# Fitting a minibinder to a NusG-like domain

The starting design is a 79-residue minibinder that lays its second and third helices against the NusG-like N-terminal domain-containing protein of Calditerrivibrio nitroreducens. Every structure and outcome here comes from modelling and scoring the complex, and none from measurement.

Target sequence: MESFLNWYLIYTKVKKEDYLEQLLTEAGLEVLNPKIKKTKTVRNKKKEVIDPLFPCYLFVKADLNVHLRIISYTQGIRRLVGGSNPTIVPIEIIDTIKSRMVDGFIDTKSEEFKKGDTILIKDGPFKDFVGIFQEELDSKGRVSILLKTLALQPRITVDKDMIEKLHN

Starting design: SEERRKKAIKKFREFLKEMRKALEEAKKSGSSGSKAVDQLLSSIGGYIEMLAIADEGNEEAKELAEEFVELYKEAVALQ

A model of the two together, with the target as the first chain:
Amino acid sequence: MESFLNWYLIYTKVKKEDYLEQLLTEAGLEVLNPKIKKTKTVRNKKKEVIDPLFPCYLFVKADLNVHLRIISYTQGIRRLVGGSNPTIVPIEIIDTIKSRMVDGFIDTKSEEFKKGDTILIKDGPFKDFVGIFQEELDSKGRVSILLKTLALQPRITVDKDMIEKLHN
Amino acid sequence: SEERRKKAIKKFREFLKEMRKALEEAKKSGSSGSKAVDQLLSSIGGYIEMLAIADEGNEEAKELAEEFVELYKEAVALQ
Repeated sequence: MESFLNWYLIYTKVKKEDYLEQLLTEAGLEVLNPKIKKTKTVRNKKKEVIDPLFPCYLFVKADLNVHLRIISYTQGIRRLVGGSNPTIVPIEIIDTIKSRMVDGFIDTKSEEFKKGDTILIKDGPFKDFVGIFQEELDSKGRVSILLKTLALQPRITVDKDMIEKLHN
Repeated sequence: SEERRKKAIKKFREFLKEMRKALEEAKKSGSSGSKAVDQLLSSIGGYIEMLAIADEGNEEAKELAEEFVELYKEAVALQ
């Protein structure tokens, strides 16, 4: 009753996040549409891809006594998450998401690998093998890994997006 | 899919158990909650996933989302 100005989660139709962000912002609502920007290697070419961090979801700061109609009847919105008891997203969570954004994007930078880092191979013929990062071979993201198999420790070449650091 | 949802719920449940344990240890030793805050922040994606699953009617996902918020508030208070 006293304050209904809270952060809510909106479930959207596919690929409507940007459209709805613009429309709701023009209607006077504060909207959070976090994006993820990452580099993929396709045929040895780096390509930046920008996607919603949470596909089909937007955060909106709204007073439901004032804004429920626009949220309920705007094309592209499927529903307000929580139905008749809309879920309030705590401001602390919102502030955390915002604090991780740089220029409107959450940057998942290719993990910075150092020679000697223990890594896990997540894809390809050596999936689930553990290795030791040696060096980045070129600007296209090819890296050299020593496999931590028993006696041989062969050196292999994989794309950087196929590996991740192991904690430990 | 239902299998994917079950796996996500199990993973998040186990994460929250570890966070609860870490916070209780920090309270007993008088330690800062800053590490717990950092770990909870790294799992906001899991929190949003629980909200999405809860919106489909899953009671456990709803409870886990609520527990995440409580743990986060406790960790911040301990900072």

Along binder helix 2, Leu41, Ile44 and Tyr47 meet a target helix bearing Ile93, Thr96 and Ile97. Binder Ile48, Leu51 and Ala52 cover the target's Phe54, Phe59, Leu9, Thr87 and Tyr57, and binder Asp55 reaches target Arg79. From helix 3, Phe68, Val69 and Tyr72 meet the target between Pro90 and Thr96.

## Helix 2, from Tyr47 to Asp55

Problem: Binder Asp55 rests against target Arg79 and Val81, forming a salt bridge with the arginine and a hydrogen bond to the backbone of target Gly82. What happens when p.Asp55Gly removes the side chain?

Solution: Predicted binding is weaker than for the starting design, and the binder cannot be placed reliably. Glycine has no carboxylate and tends to loosen helices, and either could contribute.

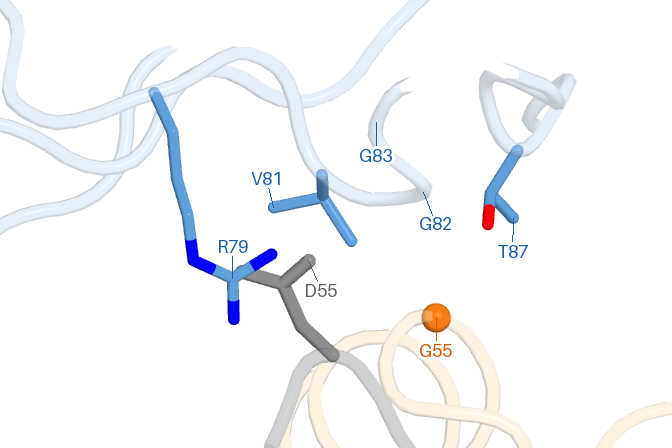
The p.Asp55Gly site, with the old residue in gray, the new in orange, and target Arg79, Val81 and Gly82 in blue. The close-ups each come from a single predicted structure, whose polar contacts are dashed; the text counts only contacts that most of the models share.

Problem: Binder Leu51 touches Leu9 on a target strand and Thr87 in a target loop. How does the longer, more flexible side chain of p.Leu51Met fare?

Solution: This design is inferior to the start by the score. Methionine touches the same residues, so the contacts do not explain the drop.

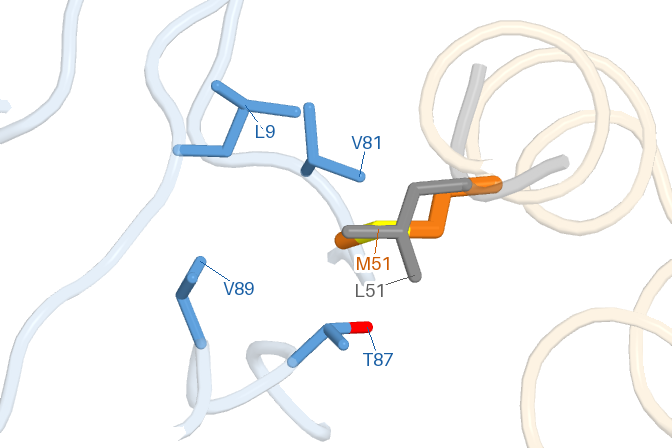
The p.Leu51Met replacement beside target Leu9, Val81, Thr87 and Val89.

Problem: Binder Tyr47 leans on target Ile93. What follows when p.Tyr47Arg exchanges its ring for a positively charged chain?

Solution: Predicted binding is far weaker, and the model yields no trustworthy arrangement of the two proteins. A charge may be poorly suited to this nonpolar spot, though that remains an inference.

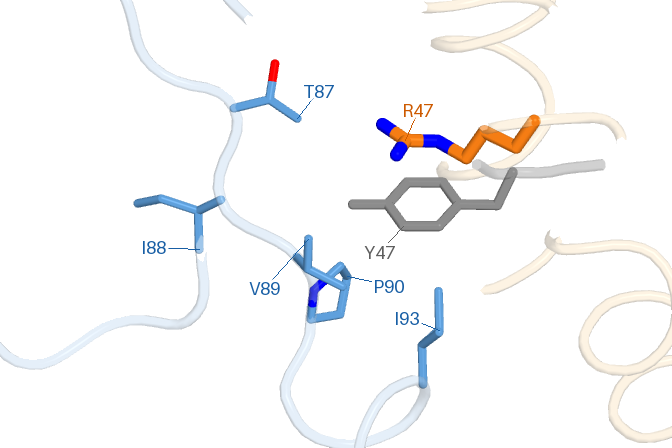
The p.Tyr47Arg replacement near target Thr87, Pro90 and Ile93.

Problem: Return to binder Asp55, paired with target Arg79. What does reversing its charge with p.Asp55Arg do?

Solution: The replacement is predicted to impair binding severely. The binder's position becomes uncertain, plausibly because the salt bridge is gone and like charges would now face each other.

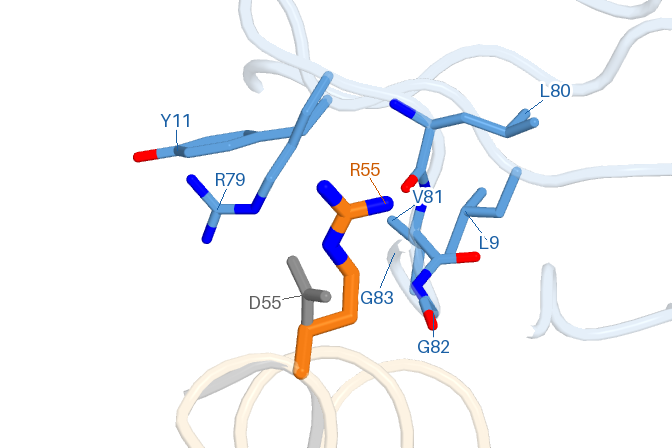
The p.Asp55Arg variant laid onto the earlier design's pose, with target Tyr11, Arg79, Val81 and Gly82.

Problem: Binder Asp55 also touches the nonpolar target Val81. Leucine branches as aspartate does but carries only hydrocarbon, so what comes of p.Asp55Leu?

Solution: Predicted binding is greatly reduced, with no dependable placement. Leucine can form neither the salt bridge nor the hydrogen bond, which suggests that branching is no substitute for polar chemistry here.

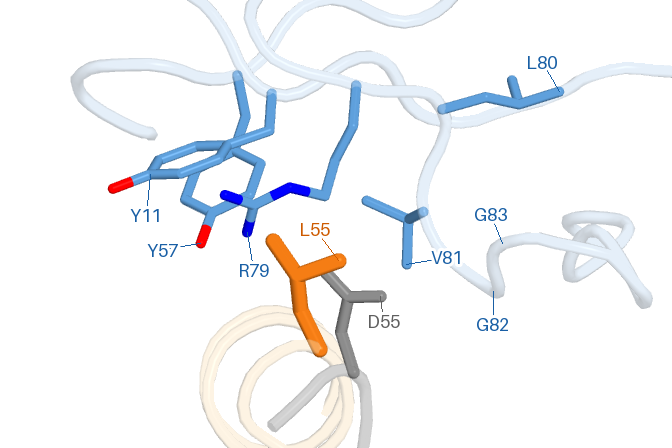
The p.Asp55Leu replacement with target Tyr57, Arg79, Val81 and Gly82.

## The ends of the helix 2 contact strip

Problem: Still in the starting design, binder Leu41 sits against target Thr96. What is the effect of p.Leu41Ile, which moves the branch closer to the backbone?

Solution: Predicted binding is essentially unchanged, and leucine stays. Isoleucine keeps Thr96 and also reaches target Arg100, so an added contact need not bring a gain.

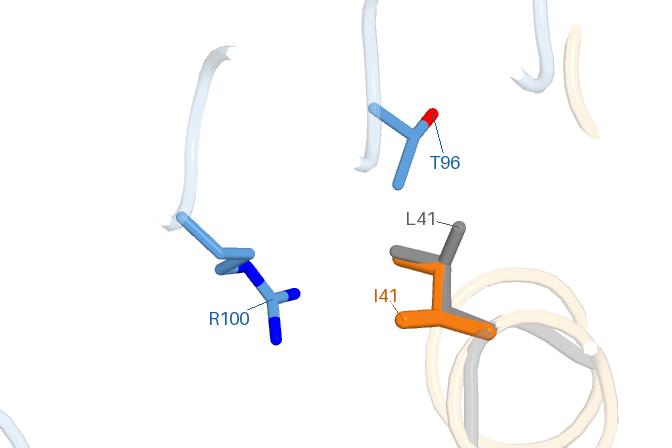
The p.Leu41Ile replacement by target Thr96 and Arg100, with the old binder laid onto the new pose.

Problem: Binder Asp55 offers its oxygens to target Arg79 and the Gly82 backbone. How does a longer, neutral amide serve in p.Asp55Gln?

Solution: Predicted binding is weaker. Glutamine still lies against target Arg79 and Val81, but the salt bridge and hydrogen bond disappear. The binder also shifts, parting its Ile44 from target Ile93 and its Leu51 from target Leu9. Aspartate therefore seems to help position the whole helix.

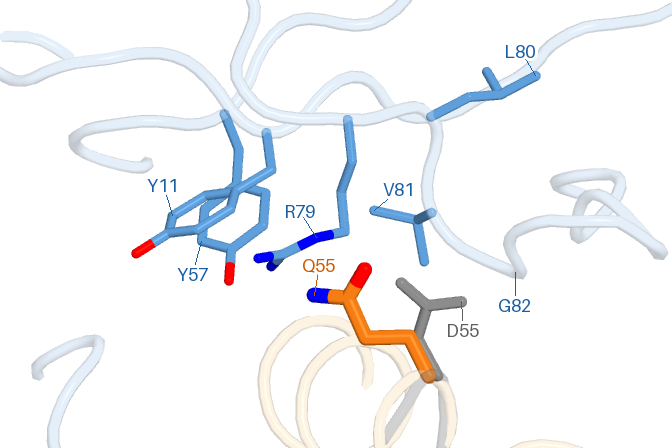
The p.Asp55Gln replacement near target Arg79, Val81 and Gly82, with the old binder overlaid on the new pose.

Problem: Suppose a broad aromatic ring takes the place of binder Asp55 against target Arg79 and Val81. Where does p.Asp55Trp stand relative to the start?

Solution: It is far inferior by the score, and the modelled complex is too uncertain to read. Tryptophan can stack on arginine, but that possibility apparently does not make up for the carboxylate.

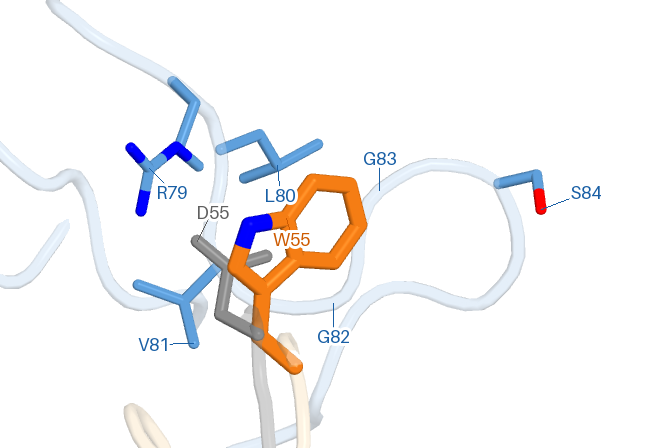
The p.Asp55Trp replacement beside the target stretch from Arg79 to Ser84.

Problem: Binder Leu51 presents a nonpolar tip to target Leu9 and Thr87. What happens when p.Leu51Glu puts a negative charge there?

Solution: Predicted binding is about the same, and the replacement is not carried forward. Glutamate keeps Thr87 and loses Leu9, suggesting that the latter contact is dispensable. Why it does better than methionine is not evident from the contacts.

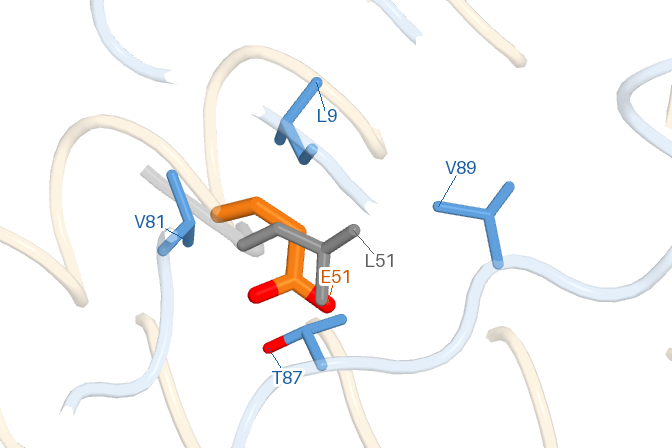
The p.Leu51Glu replacement among target Leu9, Val81, Thr87 and Val89.

Problem: Serine is small and can form hydrogen bonds. What does p.Asp55Ser do where the binder's aspartate engages target Arg79, Val81 and Gly82?

Solution: Predicted binding is much weaker, with no reliable pose, and the starting design remains the best design so far. Taken together, the replacements at this position suggest a need for a short, negatively charged group that serves both the arginine and the loop backbone.

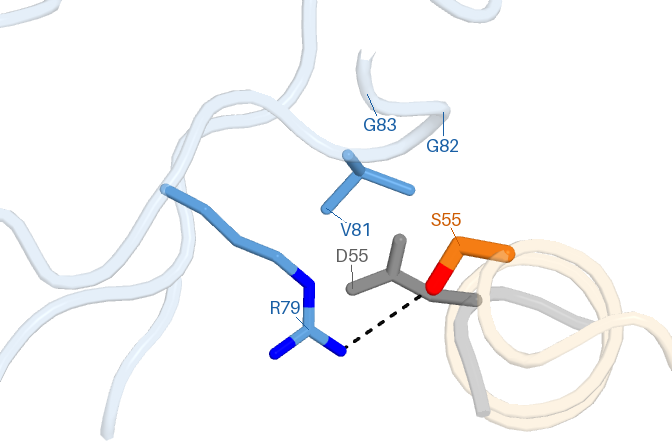
The p.Asp55Ser replacement with target Arg79, Val81, Gly82 and Gly83.

## The surface around target Ile93

Problem: Binder Ile44 nestles against Ile93, Thr96 and Ile97 on the target helix. What results from p.Ile44Leu, the same atoms differently branched?

Solution: Predicted binding is stronger, making this the best design so far. Leu44 keeps target Ile93 and Ile97 and trades Thr96 for Phe54. Elsewhere, binder Asp38 gains a salt bridge with target Arg100, binder Leu41 reaches that same arginine, and binder Ile48 exchanges target Phe59 for Tyr57. Binder Tyr47 and Leu51 lose touch with target Ile93 and Leu9, respectively. Leucine's shape probably seats the helix better on this hydrophobic patch, though no single contact can be credited.

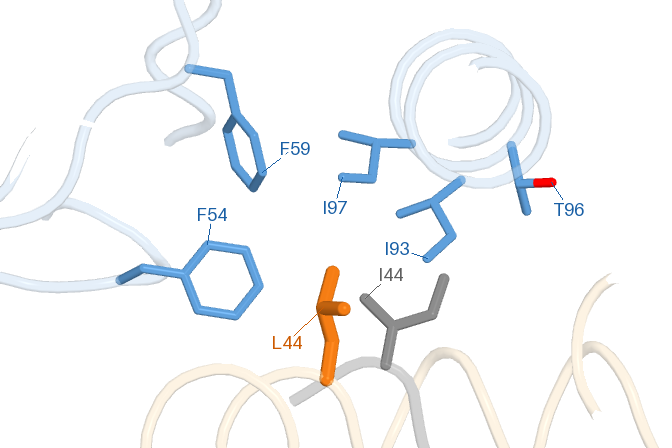
The p.Ile44Leu replacement among target Phe54, Phe59, Ile93, Thr96 and Ile97.

Problem: With Leu44 carried forward, turn to helix 3, where binder Phe68 touches target Ile93. How does the smaller hydrophobic side chain of p.Phe68Ile compare?

Solution: Predicted binding is reduced, so phenylalanine stays. Ile68 makes no consistent contact with the target, and binder Lys73 loses a contact with target Pro90, although binder Tyr47 regains Ile93. Isoleucine is probably too short to span the gap.

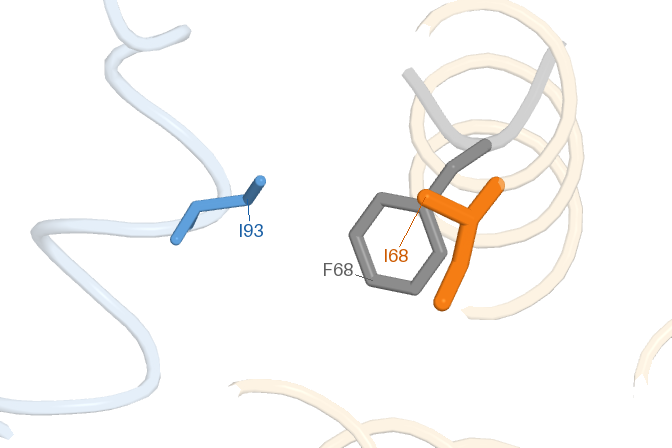
The p.Phe68Ile replacement opposite target Ile93.

Problem: In the best design so far, binder Tyr72 lies over target Glu92 and Ile93 and forms a hydrogen bond to target Thr96. What happens when p.Tyr72Phe removes its hydroxyl?

Solution: The replacement is predicted to improve binding greatly, and it joins Leu44 in the best design so far. The ring keeps Glu92 and Ile93 and now rests against Thr96 with no hydrogen bond. A hydroxyl must shed water to enter an interface, and this one's bond may not have repaid that cost. Threonine also has a methyl group that could suit a plain ring.

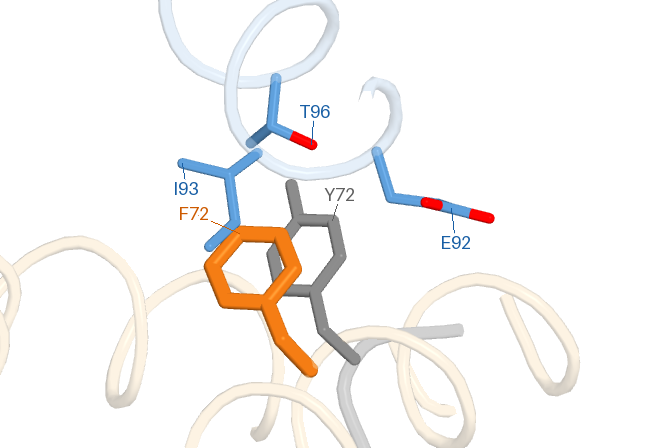
The p.Tyr72Phe replacement against target Glu92, Ile93 and Thr96.

Problem: Binder Leu44 sits among target Phe54, Ile93 and Ile97. What does the long, charged side chain of p.Leu44Arg do there?

Solution: Predicted binding is far weaker than for the best design so far. Arginine leaves both isoleucines, touching target Leu53 and Phe54 and forming a hydrogen bond to the Leu53 backbone. The binder moves, and its Leu41, Ile48 and Leu51 lose their respective contacts with target Thr96, Leu9 and Val81. The hydrophobic patch likely cannot accommodate a buried charge.

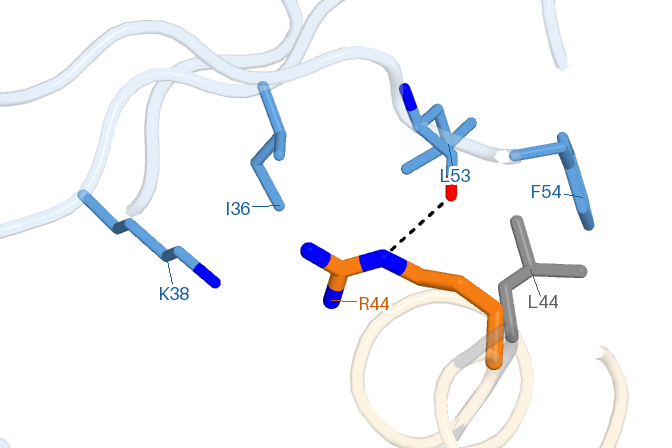
The p.Leu44Arg replacement near target Ile36, Lys38, Leu53 and Phe54, with the old binder laid onto the new pose.

Problem: Binder Phe68 meets target Ile93 with a bare ring. What is the effect of adding a hydroxyl through p.Phe68Tyr?

Solution: The design is roughly level by the score, and Phe68 is retained. Tyrosine also touches Ile93, consistent with the ring's reach being what counts here.

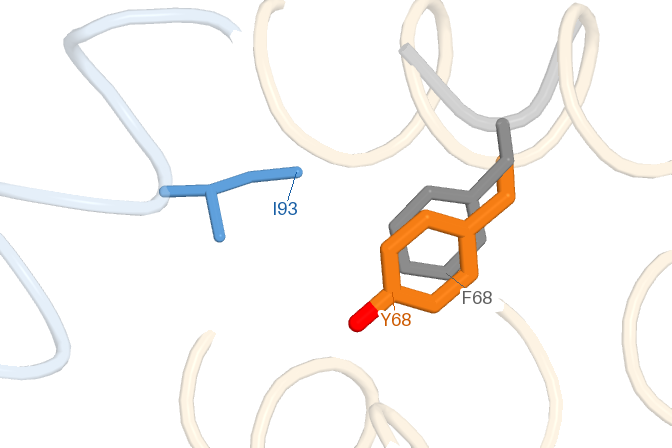
The p.Phe68Tyr replacement next to target Ile93.

## The flank of helix 2

Problem: Binder Ser42 has no lasting contact with the target. What does the longer polar side chain of p.Ser42Gln bring?

Solution: Predicted binding is practically unchanged, so serine stays. Glutamine finds no regular partner either, presumably because this position lies outside the contact face.

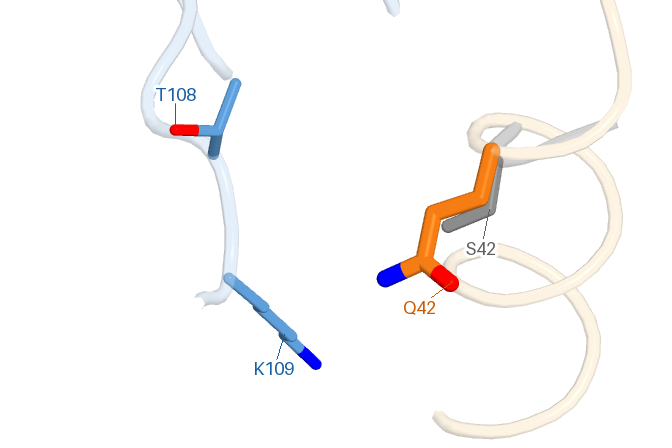
The p.Ser42Gln replacement with target Thr108 and Lys109.

## The whole interface

The best design overall is p.Ile44Leu + p.Tyr72Phe. Its predicted binding is far stronger than that of the start, and its interface is modelled with confidence.

Final design: SEERRKKAIKKFREFLKEMRKALEEAKKSGSSGSKAVDQLLSSLGGYIEMLAIADEGNEEAKELAEEFVELFKEAVALQ

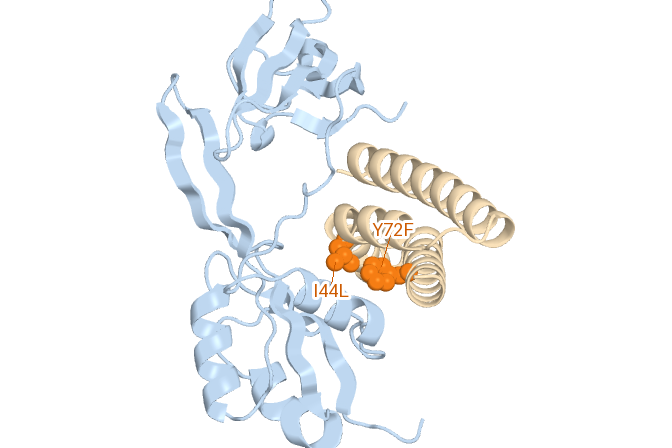
The final complex, with the target in pale blue, the binder in pale orange, and the binder's Leu44 and Phe72 side chains as orange spheres.

The predictions favor a hydrophobic centre on the target's Phe54, Ile93 and Ile97. Of the side chains tried on the binder, leucine suits position 44, phenylalanine suits 72, either phenylalanine or tyrosine serves at 68, and tyrosine is much preferred to arginine at 47. Binder Ile48, Val69, Lys73 and Val76 extend the contact surface, though none was varied.

Salt bridges flank that centre. Binder position 55 favors aspartate over every alternative tried, engaging target Arg79 and the Gly82 backbone, while the untested Asp38 pairs with target Arg100. The binder tolerates isoleucine at 41, glutamine at 42 and glutamate at 51 without a predicted gain.

The predictions argue against giving up Asp55, placing arginine at 44 or 47, shortening 68 to isoleucine, using methionine at 51, or keeping a hydroxyl at 72 merely because it makes a hydrogen bond.